The starting design was a 91-residue helical minibinder set against helices of a chemoreceptor zinc-binding domain-containing protein from Hydrogenophaga.

Target sequence: MGTTPGRRPLLDRLEQQTAVIHHLEWCVLFNDHLSVDAQEASHLPPLPSASDSELGRWLSRMSQGSAQGDPRFEELALENDRFHQLARQAIDLAHQGRMDLASTLLNTDFERSRSRVLELLRQLRKTDP

Starting design: MDKKELIKLLKKLLKELKKEGSKKSIEDFADDFVELLEEIIDDPFFKRYGKFFRAFIRLIRKHGRHNKWARKVFKDFVEAILDMVEGMLEE

The predicted pose of the binder on its target:
């Protein structure tokens, strides 16, 4: 399947590290929102949507440029969307007083998606197998 | 601080974060990690990340005890810092 010798990784080290930091910073703000009720959450910095997040904005720029049409990048964008959907579900449950259900989601599908985003970012820094 | 020494400290912290059945709570790890980061934030090498480090420290201290996924996020943050330091040493 590899048709091009010496194929380079899509991201250099700094680009991948920056994207990872964006994802982790969002997770920290997400935790703040999870940890308070809806009224208190309204006083926190707004939790950006997928498209408004720093990672989402970066994904959009990359897809319009150097990563245009790259299926690895498309997979990352889809997983980031799924991650944000799961995060919204967890917050909705927590703010409804269903923290037991939110905790289950956080430890299952949410955690798998959160980790998958990081893994896909790491894969983009590697030479294509 | 010597980058090789910092790498050793970060690897030690990461090893503690991975231990199953650790006696330390997530707050105990957060306190140890904050002490480490406060030593390195004023290092010119890391100063450009200082704002992010301070924000993350504050948020982890405030909320780090409340759910298990936060410990995994903290572990991932330590791994990211380790990767940054290792990359700079290779230069």
């Amino acid at each position: 399947m590899g048709t091009t010798p010496g194929r380079r990784p899509l991201l250099d080290r700094l680009e991948q590290q920056t994207a990872v930091i964006h994802h982790l910073e969002w997770c920290v703000l997400f935790n703040d929102h999870l940890s308070v009720d809806a009224q208190e959450a309204s006083h926190l910095p707004p939790l950006p949507s997928a498209s408004d997040s720093e990672l989402g904005r970066w994904l959009s720029r990359m897809s319009q440029g150097s990563a245009q049409g790259d299926p690895r990048f498309e997979e990352l964008a889809l997983e980031n969307d799924r991650f944000h959907q799961l995060a919204r579900q967890a917050i909705d449950l927590a703010h409804q007083g269903r923290m037991d259900l939110a905790s289950t989601l956080l430890n299952t599908d949410f955690e798998r998606s959160r980790s998958r985003v990081l893994e896909l970012l790491r894969q983009l820094r590697k030479t294509d197998p | 601080m010597d980058k090789k020494e910092l790498i050793k400290l970060l690897k030690k912290l990461l090893k503690e974060l991975k231990k199953e059945g650790s006696k330390k709570s997530i707050e105990d790890f957060a306190d140890d990690f904050v002490e480490l980061l406060e030593e390195i934030i004023d290092d010119p090498f890391f100063k450009r990340y200082g704002k992010f480090f301070r924000a993350f420290i504050r948020l982890i201290r405030k909320h780090g005890r409340h759910n298990k996924w936060a410990r995994k996020v903290f572990k991932d943050f330590v791994e990211a810092i380790l990767d940054m330091v290792e990359g700079m040493l290779e230069e």

All structures and binding effects here were computed, so experiments might show something different.

The binder's fourth helix made most of the contacts. Its Trp69 lay in a patch including target Phe30, Leu34 and Phe110, while its Phe77 and Met84 covered target Leu24 and Ile21. Binder Asp76, Asp83 and Glu90 paired with target arginines. From the third helix, binder Phe52, Phe56 and His63 met target Glu25, Val28 and Ser35, respectively.

## Design 1: F52P/E90K

Binder Phe52 had rested on target Glu25, and binder Glu90 had paired with target Arg13. With F52P/E90K, predicted engagement was enhanced, and this became the best design so far. Pro52 touched target Ile21 and Glu25, Lys90 only grazed the target, and binder Tyr49 gained a hydrogen bond to target Thr18. The compact proline may have let the third helix settle closer, although neither edit was tested alone.

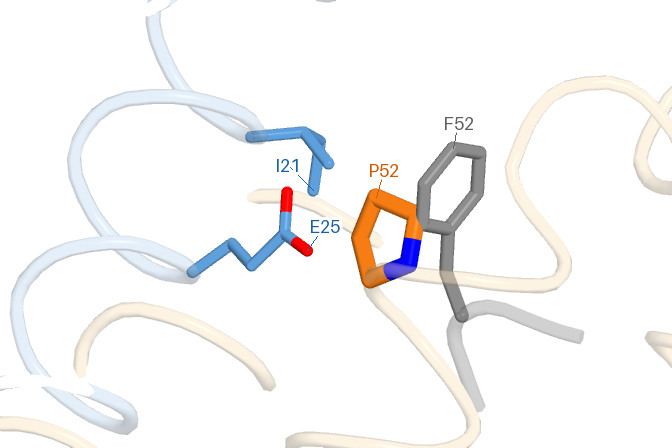
F52P with target Ile21 and Glu25, showing the old side chain in gray, the new in orange and target residues in blue. In every panel, a dashed line is a polar contact in that particular model; a bond that most other predictions lack is treated as absent in the text.

## Design 2: E79K/D83R

Binder Glu79 had no steady partner, whereas binder Asp83 bonded to target Gln17 and Arg125. E79K/D83R made the binder far inferior in predicted binding to the best design so far. No reliable pose emerged. Turning two acids into bases probably caused repulsion from this arginine-rich surface.

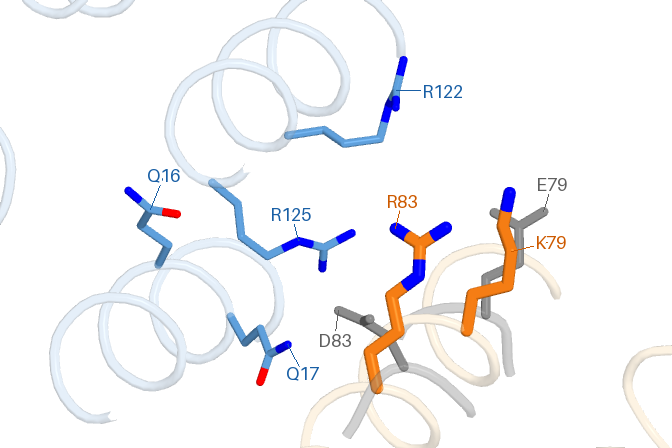
E79K/D83R with target Gln16, Gln17, Arg122 and Arg125.

## Design 3: I40A/E91L

Binder Ile40, in the second helix, had no lasting target contact, while the terminal Glu91 paired with target Arg13. Computationally, I40A/E91L bound unfavorably compared with Design 1. Neither new residue held the target, and binder Tyr49 left target Thr18. The lost salt bridge or looser packing within the binder could have been responsible.

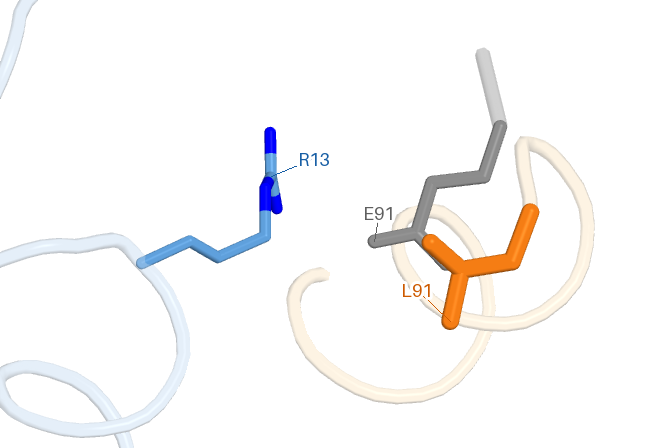
E91L with target Arg13.

## Design 4: M84F/G87L

In the binder's fourth helix, Met84 lay against target Gln17 and Ile21, and Gly87 brushed target Arg13. M84F/G87L was predicted to give a much worse binder than Design 1. Leu87 reached target Leu10, Arg13 and Leu14, but Phe84 traded target Ile21 for Leu14, and binder Asp83 lost its hydrogen bonds to target Gln17. A rigid ring perhaps fitted less well than flexible methionine.

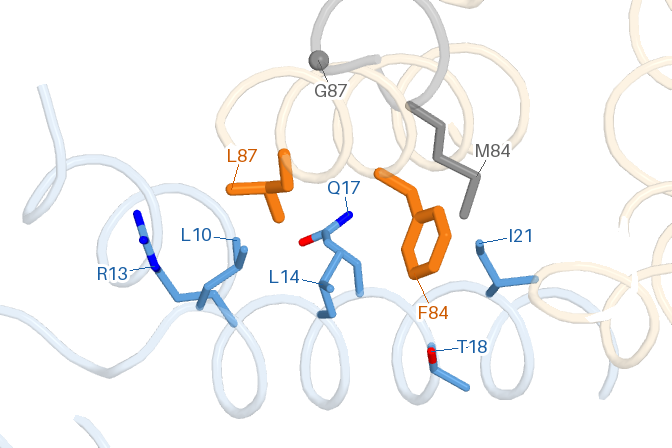
M84F/G87L with target Leu10, Arg13, Leu14, Gln17 and Ile21.

## Design 5: K72R/G87L

Binder Lys72 leaned on target Glu111, and binder Gly87 hardly reached target Arg13. With K72R/G87L, modelled affinity diminished versus Design 1. Leu87 again covered target Leu10, Arg13 and Leu14. Arg72 formed a salt bridge with target Glu111 but approached target Arg114, and that repulsion may have outweighed the gains.

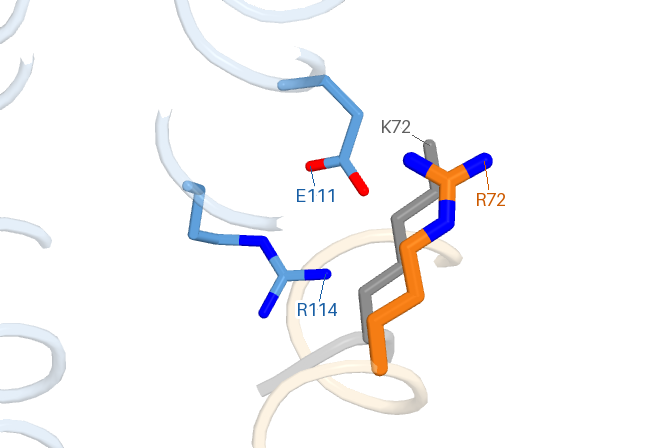
K72R with target Glu111 and Arg114.

## Design 6: Y49N/A55T

In the binder's third helix, Tyr49 hydrogen-bonded to target Thr18, and Ala55 sat against target Val28. In the predictions, Y49N/A55T looked like a large step backward from Design 1. Thr55 touched target Glu25 and Val28, but Asn49 found no stable partner, probably being too short to replace tyrosine.

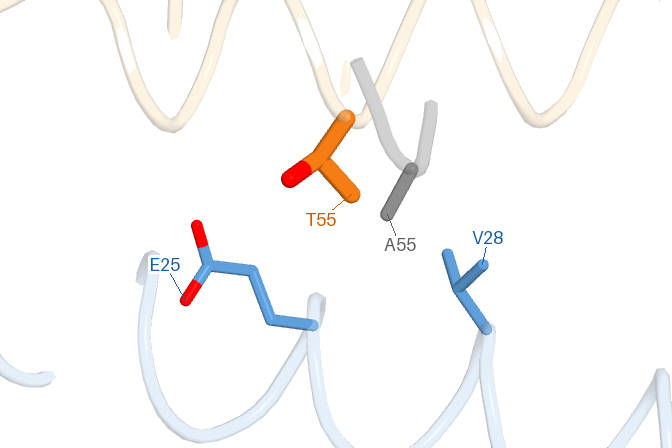
A55T with target Glu25 and Val28.

## Design 7: D83E/M84F

Binder Asp83 held target Gln17 and Arg125, and neighboring Met84 covered target Gln17 and Ile21. Once the binder took on D83E/M84F, its expected engagement was severely impaired relative to Design 1. It could not be placed with confidence, so contacts offered no explanation. Enlarging both residues may have crowded target Gln17.

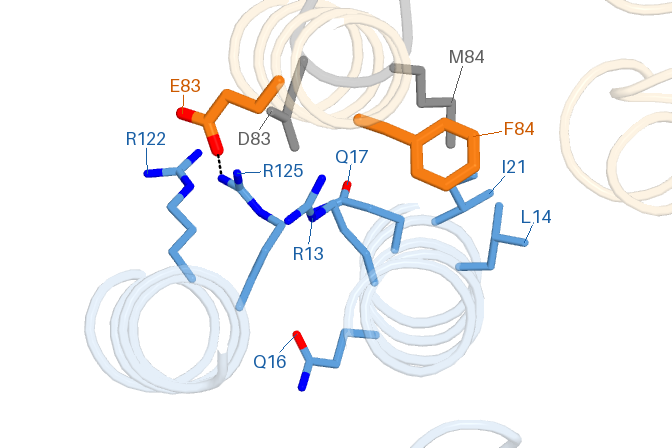
D83E/M84F with target residues including Arg13, Gln17, Ile21 and Arg125.

## Design 8: F29K/G87L

Binder Phe29, in the second helix, made no steady target contact, and binder Gly87 skimmed target Arg13. F29K/G87L made the binder superior to Design 1 in predicted binding, and both edits joined F52P/E90K in the best design so far. Lys29 stayed off the interface, while Leu87 lay across target Leu10, Arg13 and Leu14. Covering those leucines plausibly helped, but Designs 4 and 5 had done so too, so the accompanying edit evidently mattered.

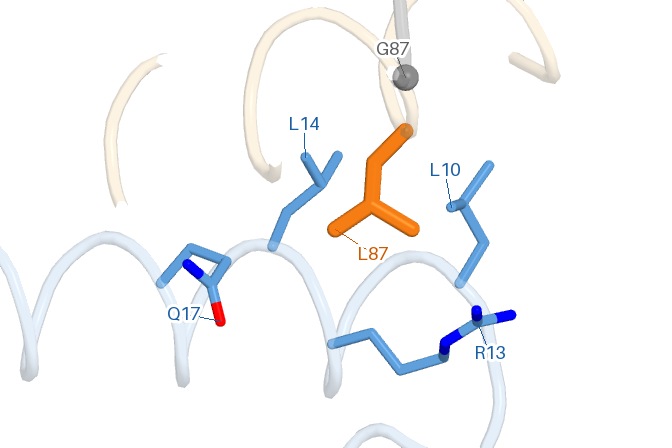
G87L with target Leu10, Arg13, Leu14 and Gln17.

## Design 9: R58Y/D76H

Binder Arg58 and Asp76 formed salt bridges with target Asp32 and Arg114, respectively. Computationally, R58Y/D76H bound very unfavorably compared with Design 8. Tyr58 scarcely reached target Asp32, while His76 stayed against target Leu24 and Leu118 and hydrogen-bonded to target Arg122. That bond apparently could not replace the lost charge pairs.

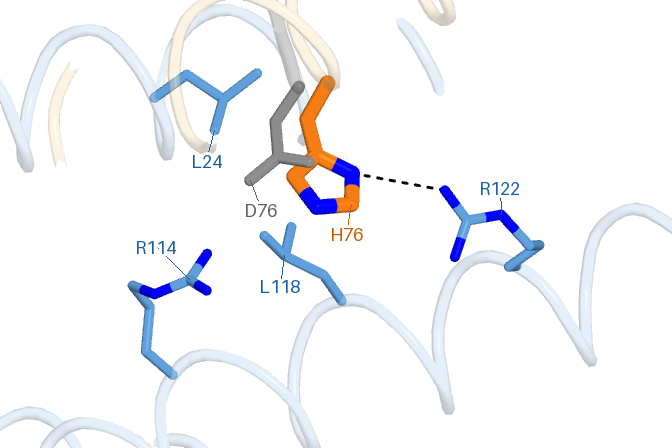
D76H with target Leu24, Arg114, Leu118 and Arg122.

## Design 10: Y49N/W69F

Binder Tyr49 touched target Thr18 and Ile21, and binder Trp69 covered target Cys27, Phe30 and Asn31. Y49N/W69F was predicted to be a far worse binder than Design 8. Asn49 lost contact, and Phe69 gave up target Phe30 while meeting target Phe110 and Arg114. Either smaller side chain may have weakened the packing.

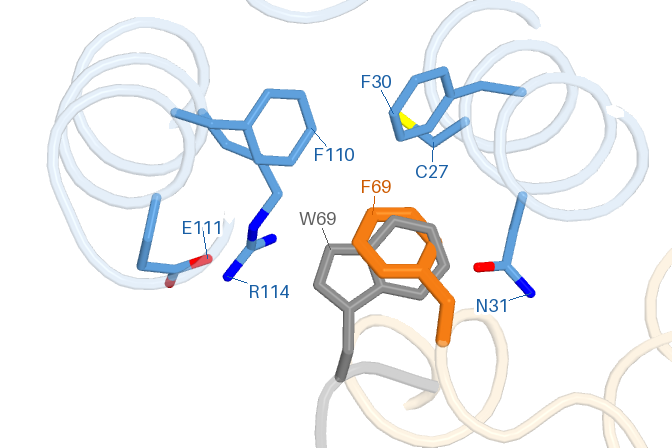
W69F with target Cys27, Phe30, Asn31, Phe110 and Arg114.

## Design 11: A55T/K72R

Binder Ala55 touched target Val28, and binder Lys72 paired with target Glu111. With A55T/K72R, computed affinity fell sharply versus Design 8. Both contacts survived, but Arg72 again came near target Arg114, and binder Pro52 left target His22. Charge repulsion or threonine's poorer fit in a helix could have contributed.

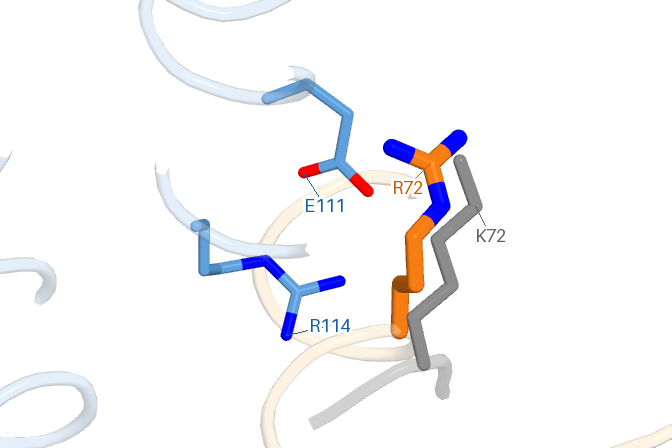
K72R with target Glu111 and Arg114.

## Design 12: A70M/M84F

Binder Ala70 had no regular target partner, while binder Met84 lay on target Gln17 and Ile21. As modelled, A70M/M84F looked like a major setback from Design 8. Met70 reached target Asn31 and Phe84 added target Leu14, but binder Tyr49 lost its hydrogen bond. Extra bulk on the fourth helix may have unseated the third.

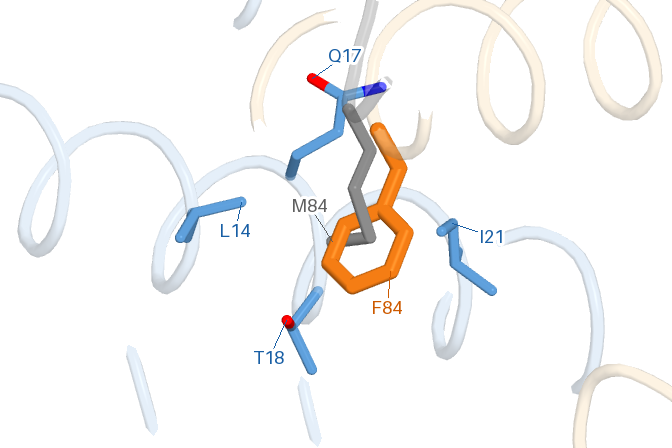
M84F with target Leu14, Gln17, Thr18 and Ile21.

## Design 13: Y49R/L87A

Binder Tyr49 engaged target Thr18 and Ile21, and binder Leu87 covered target Leu10, Arg13 and Leu14. With Y49R/L87A, predicted engagement was greatly impaired relative to Design 8. Arg49 moved to target Leu14, and Ala87 only grazed target Arg13 and Gln17. Both edits probably sacrificed useful hydrophobic contact.

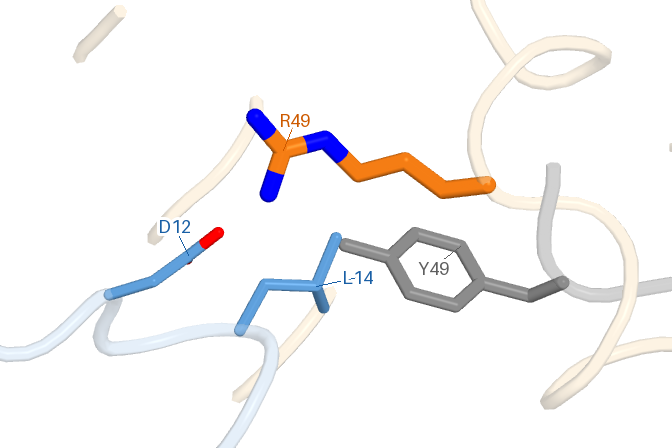
Y49R with target Asp12 and Leu14, the old binder laid onto the new pose.

## Design 14: Y49N/E91L

Binder Tyr49 held target Thr18 and Ile21, while binder Glu91 now just brushed target Leu10. Y49N/E91L left the binder far inferior to Design 8 in expected binding. Asn49 touched target His22. Leu91 met target Arg7, Leu10 and Leu11, but binder Leu87 lost target Leu10. New packing at the chain's end apparently did not make up for the missing tyrosine.

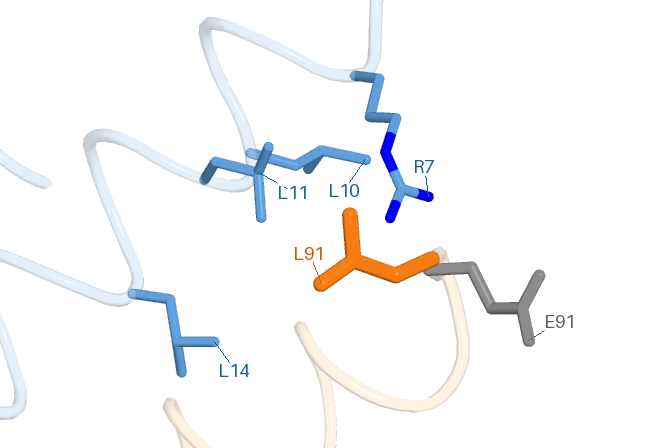
E91L with target Arg7, Leu10, Leu11 and Leu14.

## Design 15: Y49N/A55T

This pair was now applied to Design 8, where binder Tyr49 met target Thr18 and Ile21, and binder Ala55 met target Val28. Computationally, Y49N/A55T bound much less favorably. Thr55 kept target Val28, but Asn49 had no lasting contact, and binder Arg58 lost its salt bridge. Removing the tyrosine again seemed a likely cause, though threonine may have contributed.

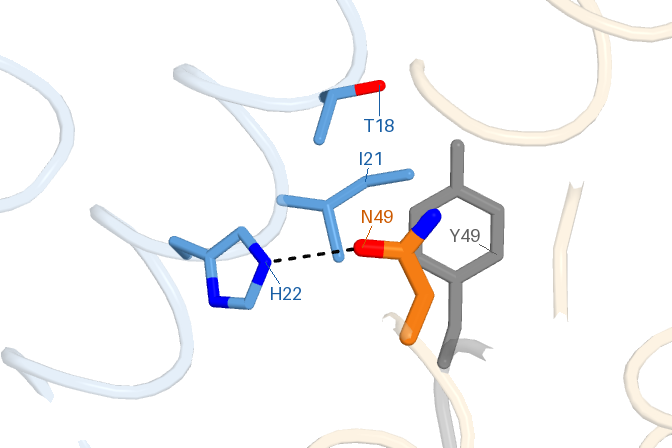
Y49N with target Thr18, Ile21 and His22.

## Design 16: P52N/E79W

Binder Pro52 nestled against target Ile21, His22 and Glu25, and binder Glu79 skimmed target Arg122. P52N/E79W gave a much worse predicted binder than Design 8. Trp79 lay against target Arg122, but Asn52 made only glancing contacts. Polar asparagine probably suited this spot less well than proline's nonpolar ring.

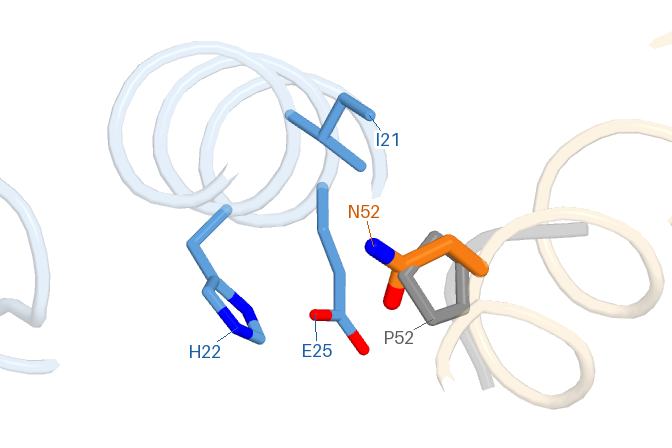
P52N with target Ile21, His22 and Glu25.

## Design 17: K72L/F77L

Binder Lys72 paired with target Glu111, and binder Phe77 rested on target Leu24. With K72L/F77L, modelled affinity dropped steeply versus Design 8. Leu72 met target Arg114, and Leu77 met target Ile21 and Leu24. The binder shifted, taking its Tyr49 away from target Thr18, which suggested that the salt bridge, the aromatic ring or both had kept it in register.

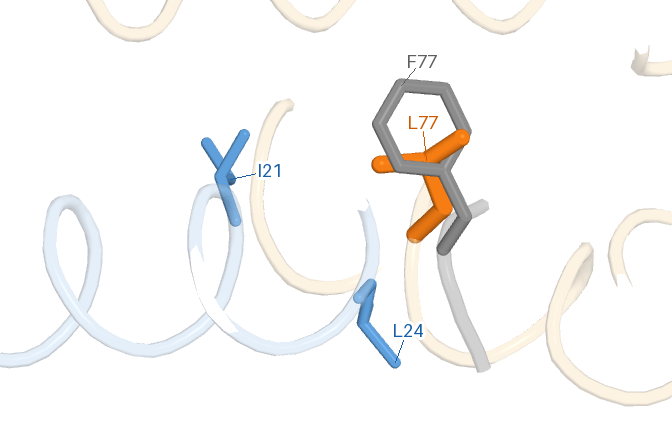
F77L with target Ile21 and Leu24.

## What the predictions favored

Design 8, carrying F29K/F52P/G87L/E90K, was the best overall and was predicted to bind far better than the start.

Final design: MDKKELIKLLKKLLKELKKEGSKKSIEDKADDFVELLEEIIDDPFFKRYGKPFRAFIRLIRKHGRHNKWARKVFKDFVEAILDMVELMLKE

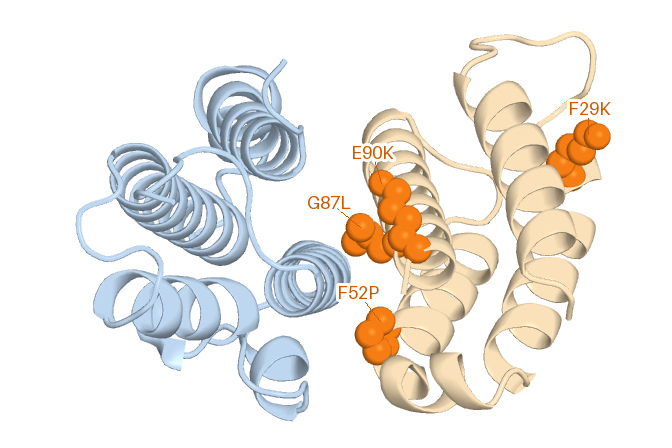
The final complex, with the target pale blue, the binder pale orange and side chains changed from the start as orange spheres.

Because edits always came in pairs, preferences at single positions remained inferences. The predictions favored nonpolar cover for the stripe formed by target Leu10, Leu14, Ile21, Leu24 and Val28. The binder supplied it through Leu87, flexible Met84, aromatic Phe56 and Phe77, and compact Pro52 and Ala55, with its Trp69 extending to target Phe30. Binder Tyr49 offered both a ring for target Ile21 and a hydrogen bond to target Thr18.

Around that stripe, the predictions favored complementary charges: acids at binder positions 76 and 83 for target Arg114 and Arg125, and binder Lys51, Arg58 and Lys72 for target Glu25, Asp32 and Glu111. Binder changes to avoid were replacing Tyr49, placing phenylalanine at 84 or threonine at 55, bringing arginine at 72 near target Arg114, and making positions 79 and 83 basic. Added contacts did not help when they came at the expense of this central fit.